The target is a cytidylate kinase-like family protein from Chloroflexota.

Target sequence: MNYSFLKRFEINITIGGQVCSGGIEIGQRVSSEINKPNFSRIMLRKLARKLGTDVHGVVRKERSFSSFGVRIANKLESLVSEGSLYGFHNDSGMFWNIPELREASVKKLPGQISDAEYIEAFFSIGNEQTSSEGSVIIKRGGCLNMKNQSNVFHVGVFAPREKRIIKMASRLNVGVGEAKALLEKFDAERRAWFRKIADTEPEDQNLYDLVIESDNIFNEDKYVRKIITAIAQ

Starting minibinder sequence: DDEELEELYEEAKKLVKKIRKEKNKDVDREDIINFLMKVARGYINSEKGLKVFFKILEKLTNKELKEILFEWYLEAEEILDLP

Predicted complex (target, then binder):
């Protein structure tokens, strides 16, 4: 056991920054090396539970803050909801008191979640003390909803736009032209979300205790070591 | 659930690759609709509702179907937090 400077044994780390900057890979490696769980999916599930929806509903709600067309997604969601109202509801009220049906019987669709409900739930899950056990939060806006917690270290990962385009093309197996368009879309969605939630930008360096400017987003080793060195001090 | 999502994600990934190789031939339409019906079973509990949803998908253009598939694929990748 070597907990350099004892003040580190309940450390939480958030990994934010830009889309396709290597932050996912860096955060997963940091989680493994310091033996702290990756809490990102758990935070997403907690948010879904608080909002009465599922993880898809949360992600669709988060994307709805952007002006980019959710026309197809909203249309499909509306058609599914219409089908629910028309064909799925065998309504003697909630008279089926079977535990499995009770647990699954109330799901909100993204259009039924107000912006205020989402924002309140988002900050609520960040304020819960379960994160004090030590964790790594990759994406999910941990730099916003865990901002005022002690024992949290915020990392922002950034890279040049040209390298982020190459990363996007590789991840999704698409051409450079399509990767550029997708990156512009995701950047716009992320900025709209940050502006809506906290009136800030993901590029605001005041959000982070450590800023990583990645020049080689395909080799995370030196950036992982930089983070571990910083939290060990 | 995460296991079901991962299985659906791998199926969607194969469809996306196939669509990009085959230069938008109409044969992709049935595969996309069948996939989206699998996704719909997570939301729609009745055969009557599934029938209505299938008829709605049949009214969409091939472009719209491909866009829905691709948006679902991107959504699933974000949820699964894959490198």
């Amino acid at each position: 056991m070597n907990y350099s400077f004892l003040k580190r044994f309940e450390i939480n780390i958030t990994i934010g920054g830009q889309v396709c900057s290597g932050g996912i890979e860096i955060g997963q490696r940091v989680s493994s090396e310091i033996n702290k769980p990756n809490f990102s999916r758990i935070m997403l599930r907690k948010l879904a539970r608080k909002l009465g929806t599922d993880v898809h509903g949360v992600v669709r709600k988060e994307r709805s803050f952007s002006s980019f067309g959710v026309r197809i997604a909203n249309k499909l969601e509306s058609l599914v909801s219409e089908g629910s109202l028309y064909g799925f509801h065998n309504d003697s009220g909630m008279f089926w008191n079977i535990p499995e049906l009770r647990e699954a019987s109330v799901k909100k669709l993204p259009g039924q979640i107000s912006d205020a409900e989402y924002i309140e739930a988002f900050f609520s899950i960040g304020n819960e003390q379960t994160s004090s056990e030590g964790s790594v939060i990759i994406k999910r806006g941990g730099c916003l909803n865990m901002k005022n917690q002690s024992n949290v270290f915020h990392v922002g990962v950034f890279a040049p736009r040209e390298k982020r385009i190459i990363k996007m093309a590789s991840r999704l197996n698409v051409g450079v032209g399509e990767a550029k368009a997708l990156l512009e879309k995701f950047d716009a969605e992320r900025r709209a979300w940050f502006r809506k939630i906290a009136d800030t930008e993901p590029e605001d360096q005041n959000l982070y205790d450590l800023v990583i400017e990645s020049d080689n987003i395909f080799n995370e080793d030196k950036y992982v070591r930089k983070i571990i060195t910083a939290i060990a001090q | 659930d995460d296991e079901e999502l991962e299985e659906l994600y791998e199926e969607a990934k194969k469809l996306v690759k196939k669509i990009r190789k085959e230069k938008n031939k109409d044969v992709d339409r049935e595969d996309i609709i069948n996939f989206l019906m699998k996704v719909a079973r997570g939301y729609i509990n009745s055969e009557k509702g599934l029938k209505v949803f299938f008829k709605i998908l049949e009214k969409l253009t091939n472009k719209e179907l491909k866009e829905i598939l691709f948006e679902w694929y991107l959504e699933a990748e974000e949820i699964l937090d894959l490198p």

All structures and binding effects described here were computed, not measured.

Round 1, W72M/L80I, was predicted to leave binding about the same, and the starting design remained the running best. In the binder's fourth helix, W72 had rested against target H56, which methionine only grazed. L80's backbone hydrogen bond to target R41 gave way to isoleucine contacts with target M168 and F186. The binder shifted, and the gains and losses may have cancelled.

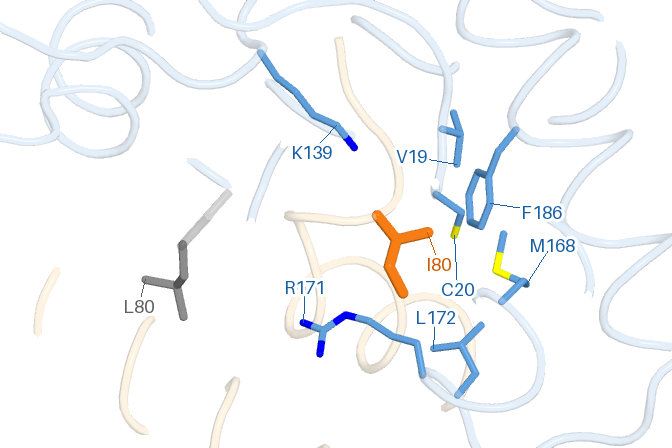
L80I near target M168 and F186, with the old binder laid onto the new pose, the old side chain gray, the new one orange and target residues blue. Each close-up shows one of several predicted models, with close polar atoms joined by dashes; the description keeps to bonds found in a majority of the models.

In round 2, F70D/E71D was predicted to destabilize the complex severely and was dropped. F70 had leaned on target L182, while E71 formed salt bridges with target R63 and K185. The variant could not be placed reliably. Swapping a hydrophobic ring for a charge and shortening an acid's reach could each have contributed.

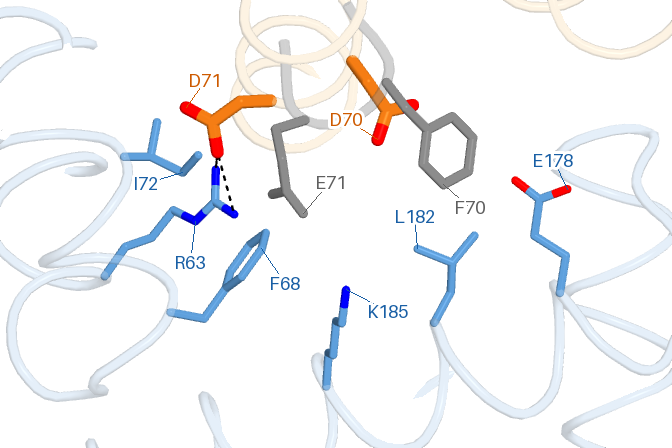
F70D/E71D, with target R63, L182 and K185.

Round 3 tried R20L in the first helix, which was expected neither to help nor to hurt and was not kept. A salt bridge to target E178 was exchanged for a hydrophobic contact with target V174, suggesting that the charge pair was dispensable.

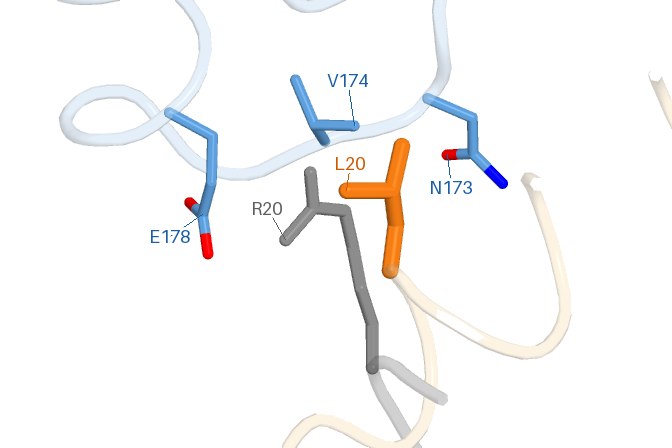
R20L beside target N173, V174 and E178.

W72Y, in round 4, was predicted to boost binding and became the running best. Tyrosine lay against target H56, as tryptophan had. Elsewhere, binder Y43 settled against target D54, and binder E78 lost its salt bridge to target R140. The smaller, more polar ring may suit the histidine better, though the contacts offered no clear explanation.

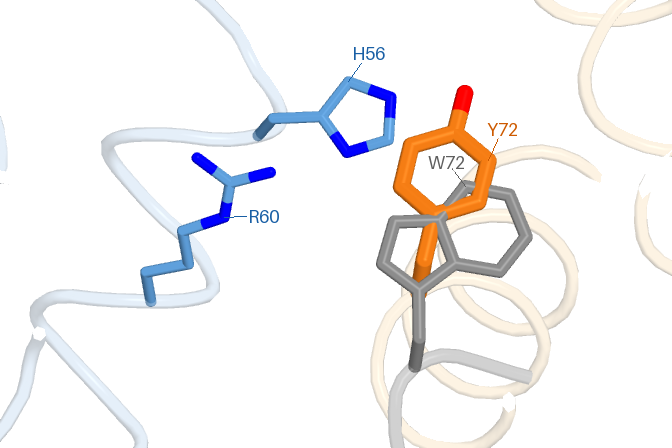
W72Y with target H56 and R60.

Round 5's K59L, in the third helix, was expected to reduce affinity sharply and was discarded. No dependable binding mode emerged, yet the lysine had made no lasting contact with the target. The contacts therefore did not explain the loss.

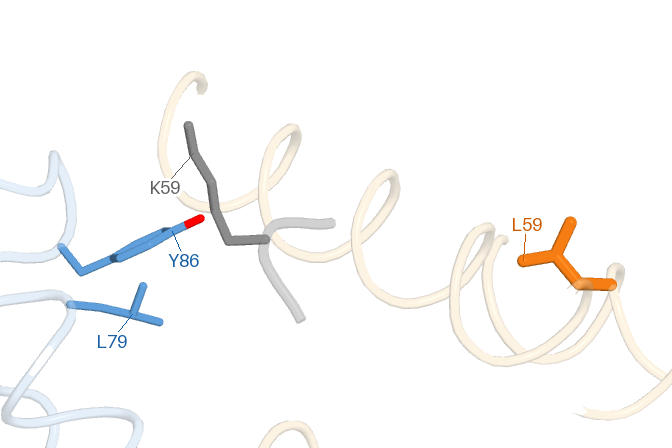
K59L near target L79 and Y86, with the variant laid onto the earlier design's pose.

Round 6 combined L5F/E67F/I79L, which was far inferior by the score and was not retained. L5 and E67 had only brushed target H56 and I72, respectively, whereas I79 had nestled among target L44, V55, H56 and V59. The variant's placement was uncertain. That largely hydrophobic patch may prefer isoleucine's shape, but either new phenylalanine could also have been responsible.

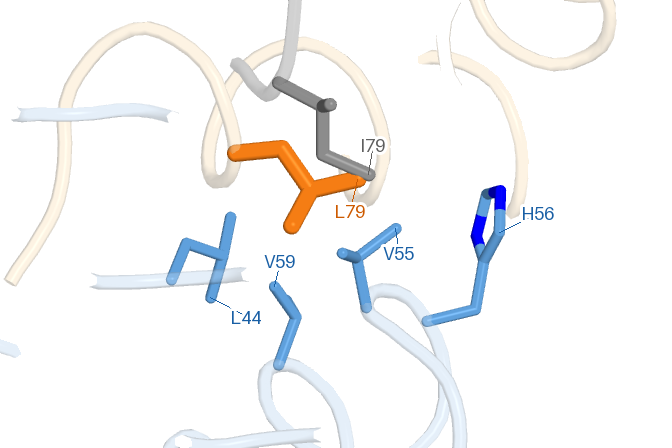
I79L among target L44, V55, H56 and V59.

In round 7, N45W was expected to hurt, so the running best stood. N45, in the loop after the binder's second helix, had made a backbone-to-backbone hydrogen bond with target A104 and touched target V106. Tryptophan held neither contact, perhaps because its bulk kept the two backbones apart.

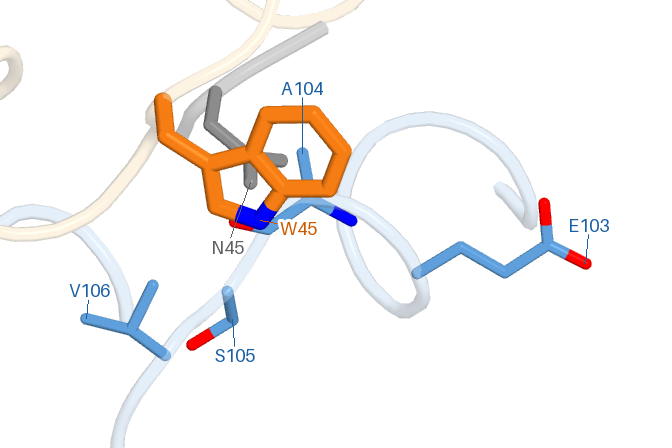
N45W beside target A104, S105 and V106.

Round 8, Y43H/K59I, was predicted to diminish binding greatly and was set aside. Y43, in the second helix, had hydrogen-bonded to target D54, lain against D54 and K107, and made backbone-mediated bonds with target S105 and V106. The variant had no trustworthy pose. Histidine may be too short to replace tyrosine here, but a mutation at K59 had already caused a similar loss alone.

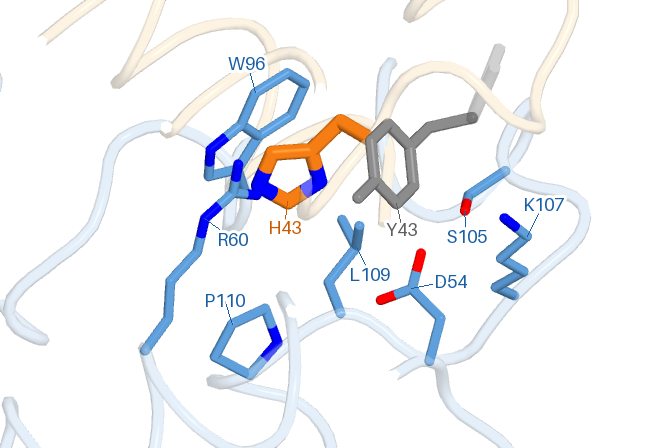
Y43H near target D54, S105 and K107, with the variant laid onto the earlier design's pose.

D2Y/K59T/I68Y, in round 9, was predicted to destabilize the complex heavily and went no further. Near the binder's N-terminus, D2 had paired with target R41 and R45, and in the fourth helix I68 had contacted target F95. The mutations removed that charge and enlarged the hydrophobic residue. With K59 also changed and no reliable pose, the cause could not be isolated.

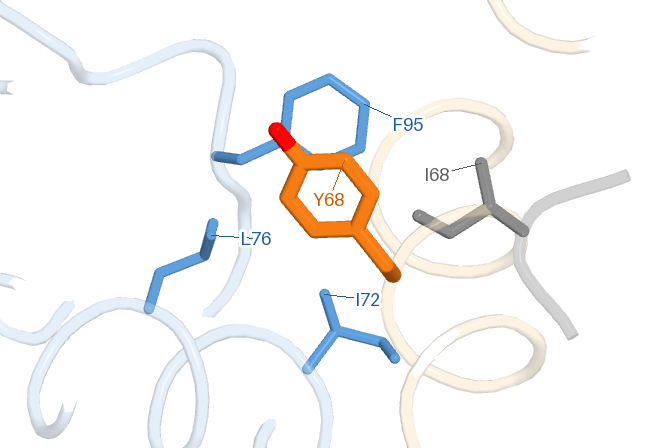
I68Y near target I72, L76 and F95, with the variant laid onto the earlier design's pose.

Round 10 brought K59Y/E77Y, which was inferior by the score and was not carried forward. Y59 just reached target F88. Y77 stayed against target R171 and L172 but could not reproduce glutamate's salt bridge to R171. The binder also moved, and D2 lost its pairing with target R41. The missing charge pairs may have mattered, as may the loss of K59.

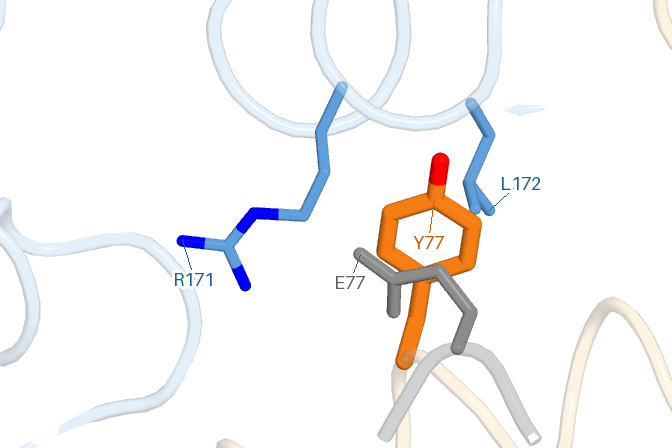
E77Y against target R171 and L172.

In round 11, V52I/E75D was expected to enhance affinity, and it joined W72Y in the running best. In the third helix, the larger I52 kept valine's contact with target E100 and also reached target L101. D75 gave up glutamate's hydrogen bond to target H56 but formed salt bridges with both R60 and R63, where E75 had paired only with R60. Binder E71 gained a bridge to target R60, and binder E78 to target K139 and R171. Fuller hydrophobic contact and a better fit to this basic surface were both plausible causes.

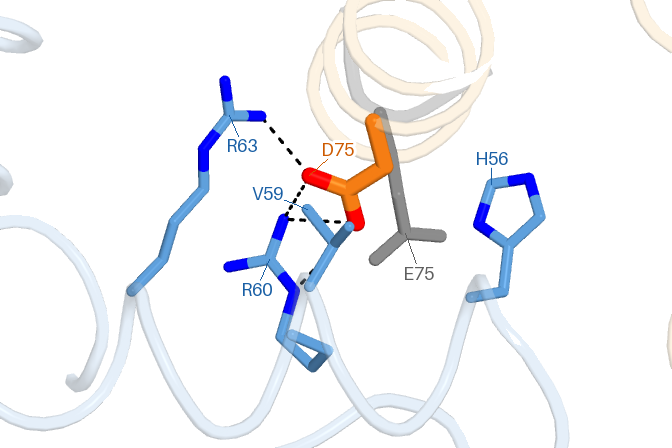
E75D with target H56, V59, R60 and R63.

Round 12's D2W/Y72E was expected to hurt badly and was rejected. It removed D2's salt bridges to target R41 and R45, along with the ring that had rested on target H56 and M94. No convincing pose remained, and either loss might account for that.

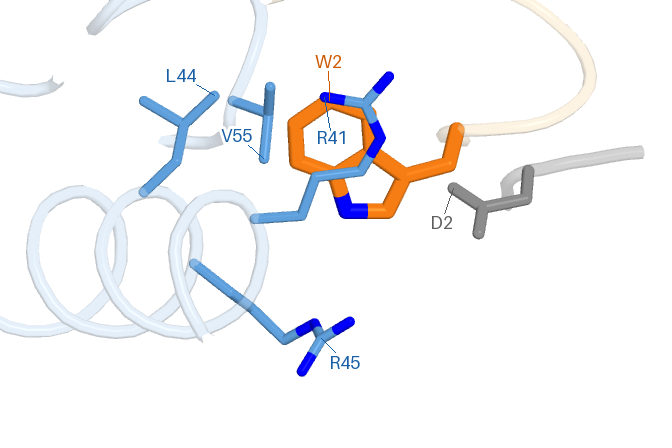
D2W near target R41, L44, R45 and V55.

Round 13, R20I/E64Q/E67A, was predicted to stabilize the complex and became the new running best. I20 only skimmed target V174, giving up arginine's bonds to target E178 and the L172 backbone. In the fourth helix, Q64 lost the salt bridge to target K75, while the small A67 met target F88. The binder shifted, bringing its Y43, F53 and I56 against target L101, I98 and E100, respectively. This new seating may have outweighed the lost polar bonds, although no single mutation could be credited.

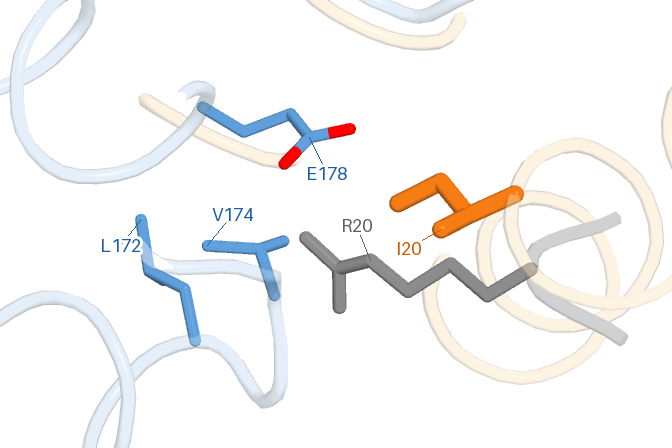
R20I near target L172, V174 and E178.

D2E/K17L/E78I followed in round 14 and was predicted to diminish binding steeply, leaving the running best unchanged. E2 kept the salt bridge to target R45 but not R41, and L17, in the first helix, leaned on target N173. I78 touched target F186 but surrendered glutamate's bridges to target R63, K139 and R171. As the pose moved, binder E77 also lost R171. Removing an acid from such a positive cluster was a likely, though unproven, contributor.

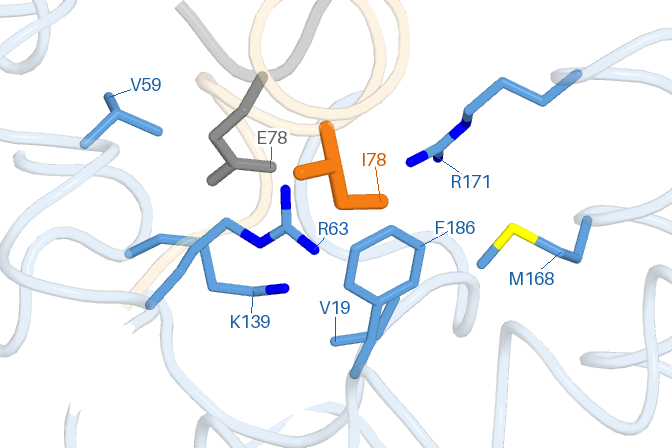
E78I among target R63, K139, R171 and F186.

In round 15, K17L/L60F/A76S was far inferior by the score and was abandoned. L17 and S76 lost the faint contacts their predecessors had made with target N173 and H56, respectively. F60, in the loop after the third helix, reached target F95 and W96, where leucine had made no lasting contact. However, the binder shifted, pulling its Y43 and I44 off target L101 and its F53 off target I98. The new aromatic contacts apparently did not compensate.

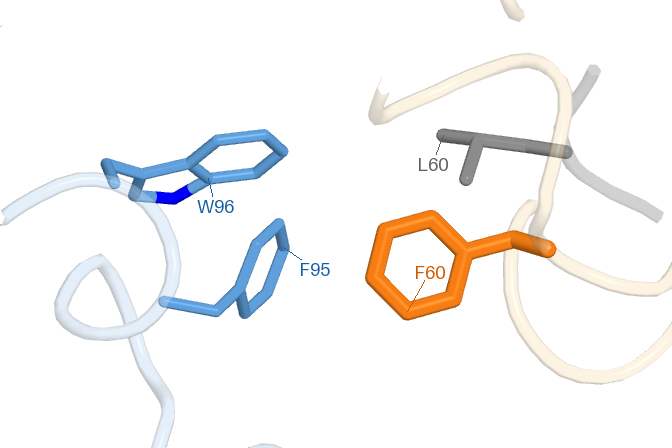
L60F beside target F95 and W96.

Round 16, L60F/P83V, was expected to reduce affinity and was not kept. The C-terminal proline had sat among target I24, Q28, N38, S40 and I138, with a backbone-to-backbone hydrogen bond to R41. Valine retained none of this. F60 again met target F95, and binder Y43 and F53 again left target L101 and I98. That repetition hinted that F60 disturbs the seating, but it was never tested alone.

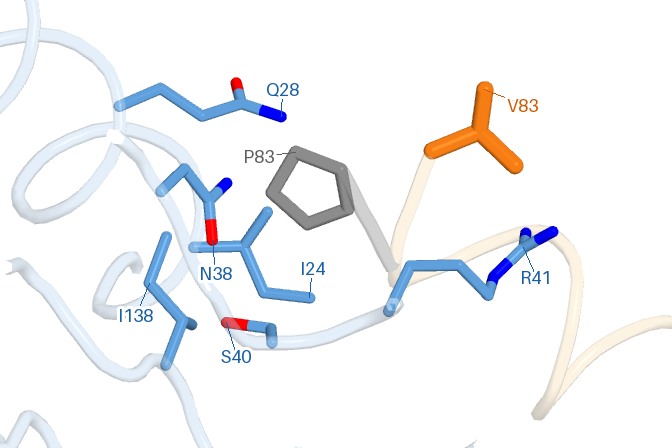
P83V with target I24, Q28, N38, S40, R41 and I138.

The best design overall came from round 13. It carried R20I/V52I/E64Q/E67A/W72Y/E75D and was far superior to the start by the score, with a confidently predicted interface.

Final sequence: DDEELEELYEEAKKLVKKIIKEKNKDVDREDIINFLMKVARGYINSEKGLKIFFKILEKLTNKQLKAILFEYYLDAEEILDLP

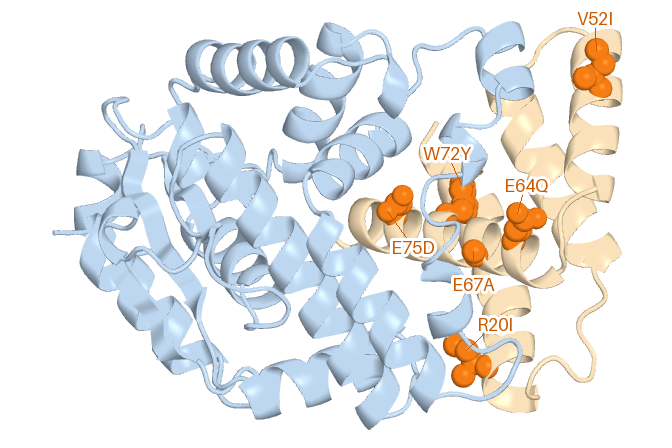
The whole final complex, with the target pale blue, the binder pale orange and side chains that differ from the start shown as orange spheres.

For this target, the predictions favor acidic binder residues facing its basic surface: D2 at R41 and R45, E71 and D75 at R60, D75 and E78 at R63, E78 at K139, and E77, E78 and D81 at R171. They also favor hydrophobic contacts alongside these, with binder I79 at target L44, V55 and V59, and binder L74 at target L182 and F186. Tyrosine is preferred over tryptophan at binder position 72, against target H56. At the binder's C-terminus, L82 and P83 fit around target S40 and R41.

The other main patch, target F95 through L109, is predicted to suit the binder's aromatic Y43 and F53, its aliphatic V39, I44, I52, I56 and I68, and a compact residue such as asparagine at 45. The binder's salt bridges from positions 20 and 64 appear expendable.

The predictions argue against tryptophan at binder position 45 and against replacing K59, which fared poorly every time for reasons the contacts did not reveal. They also discourage removing the acids at binder positions 2, 77 and 78, replacing F70, Y43, I79 or P83, or adding phenylalanine at 60, though that evidence comes only from combined mutations.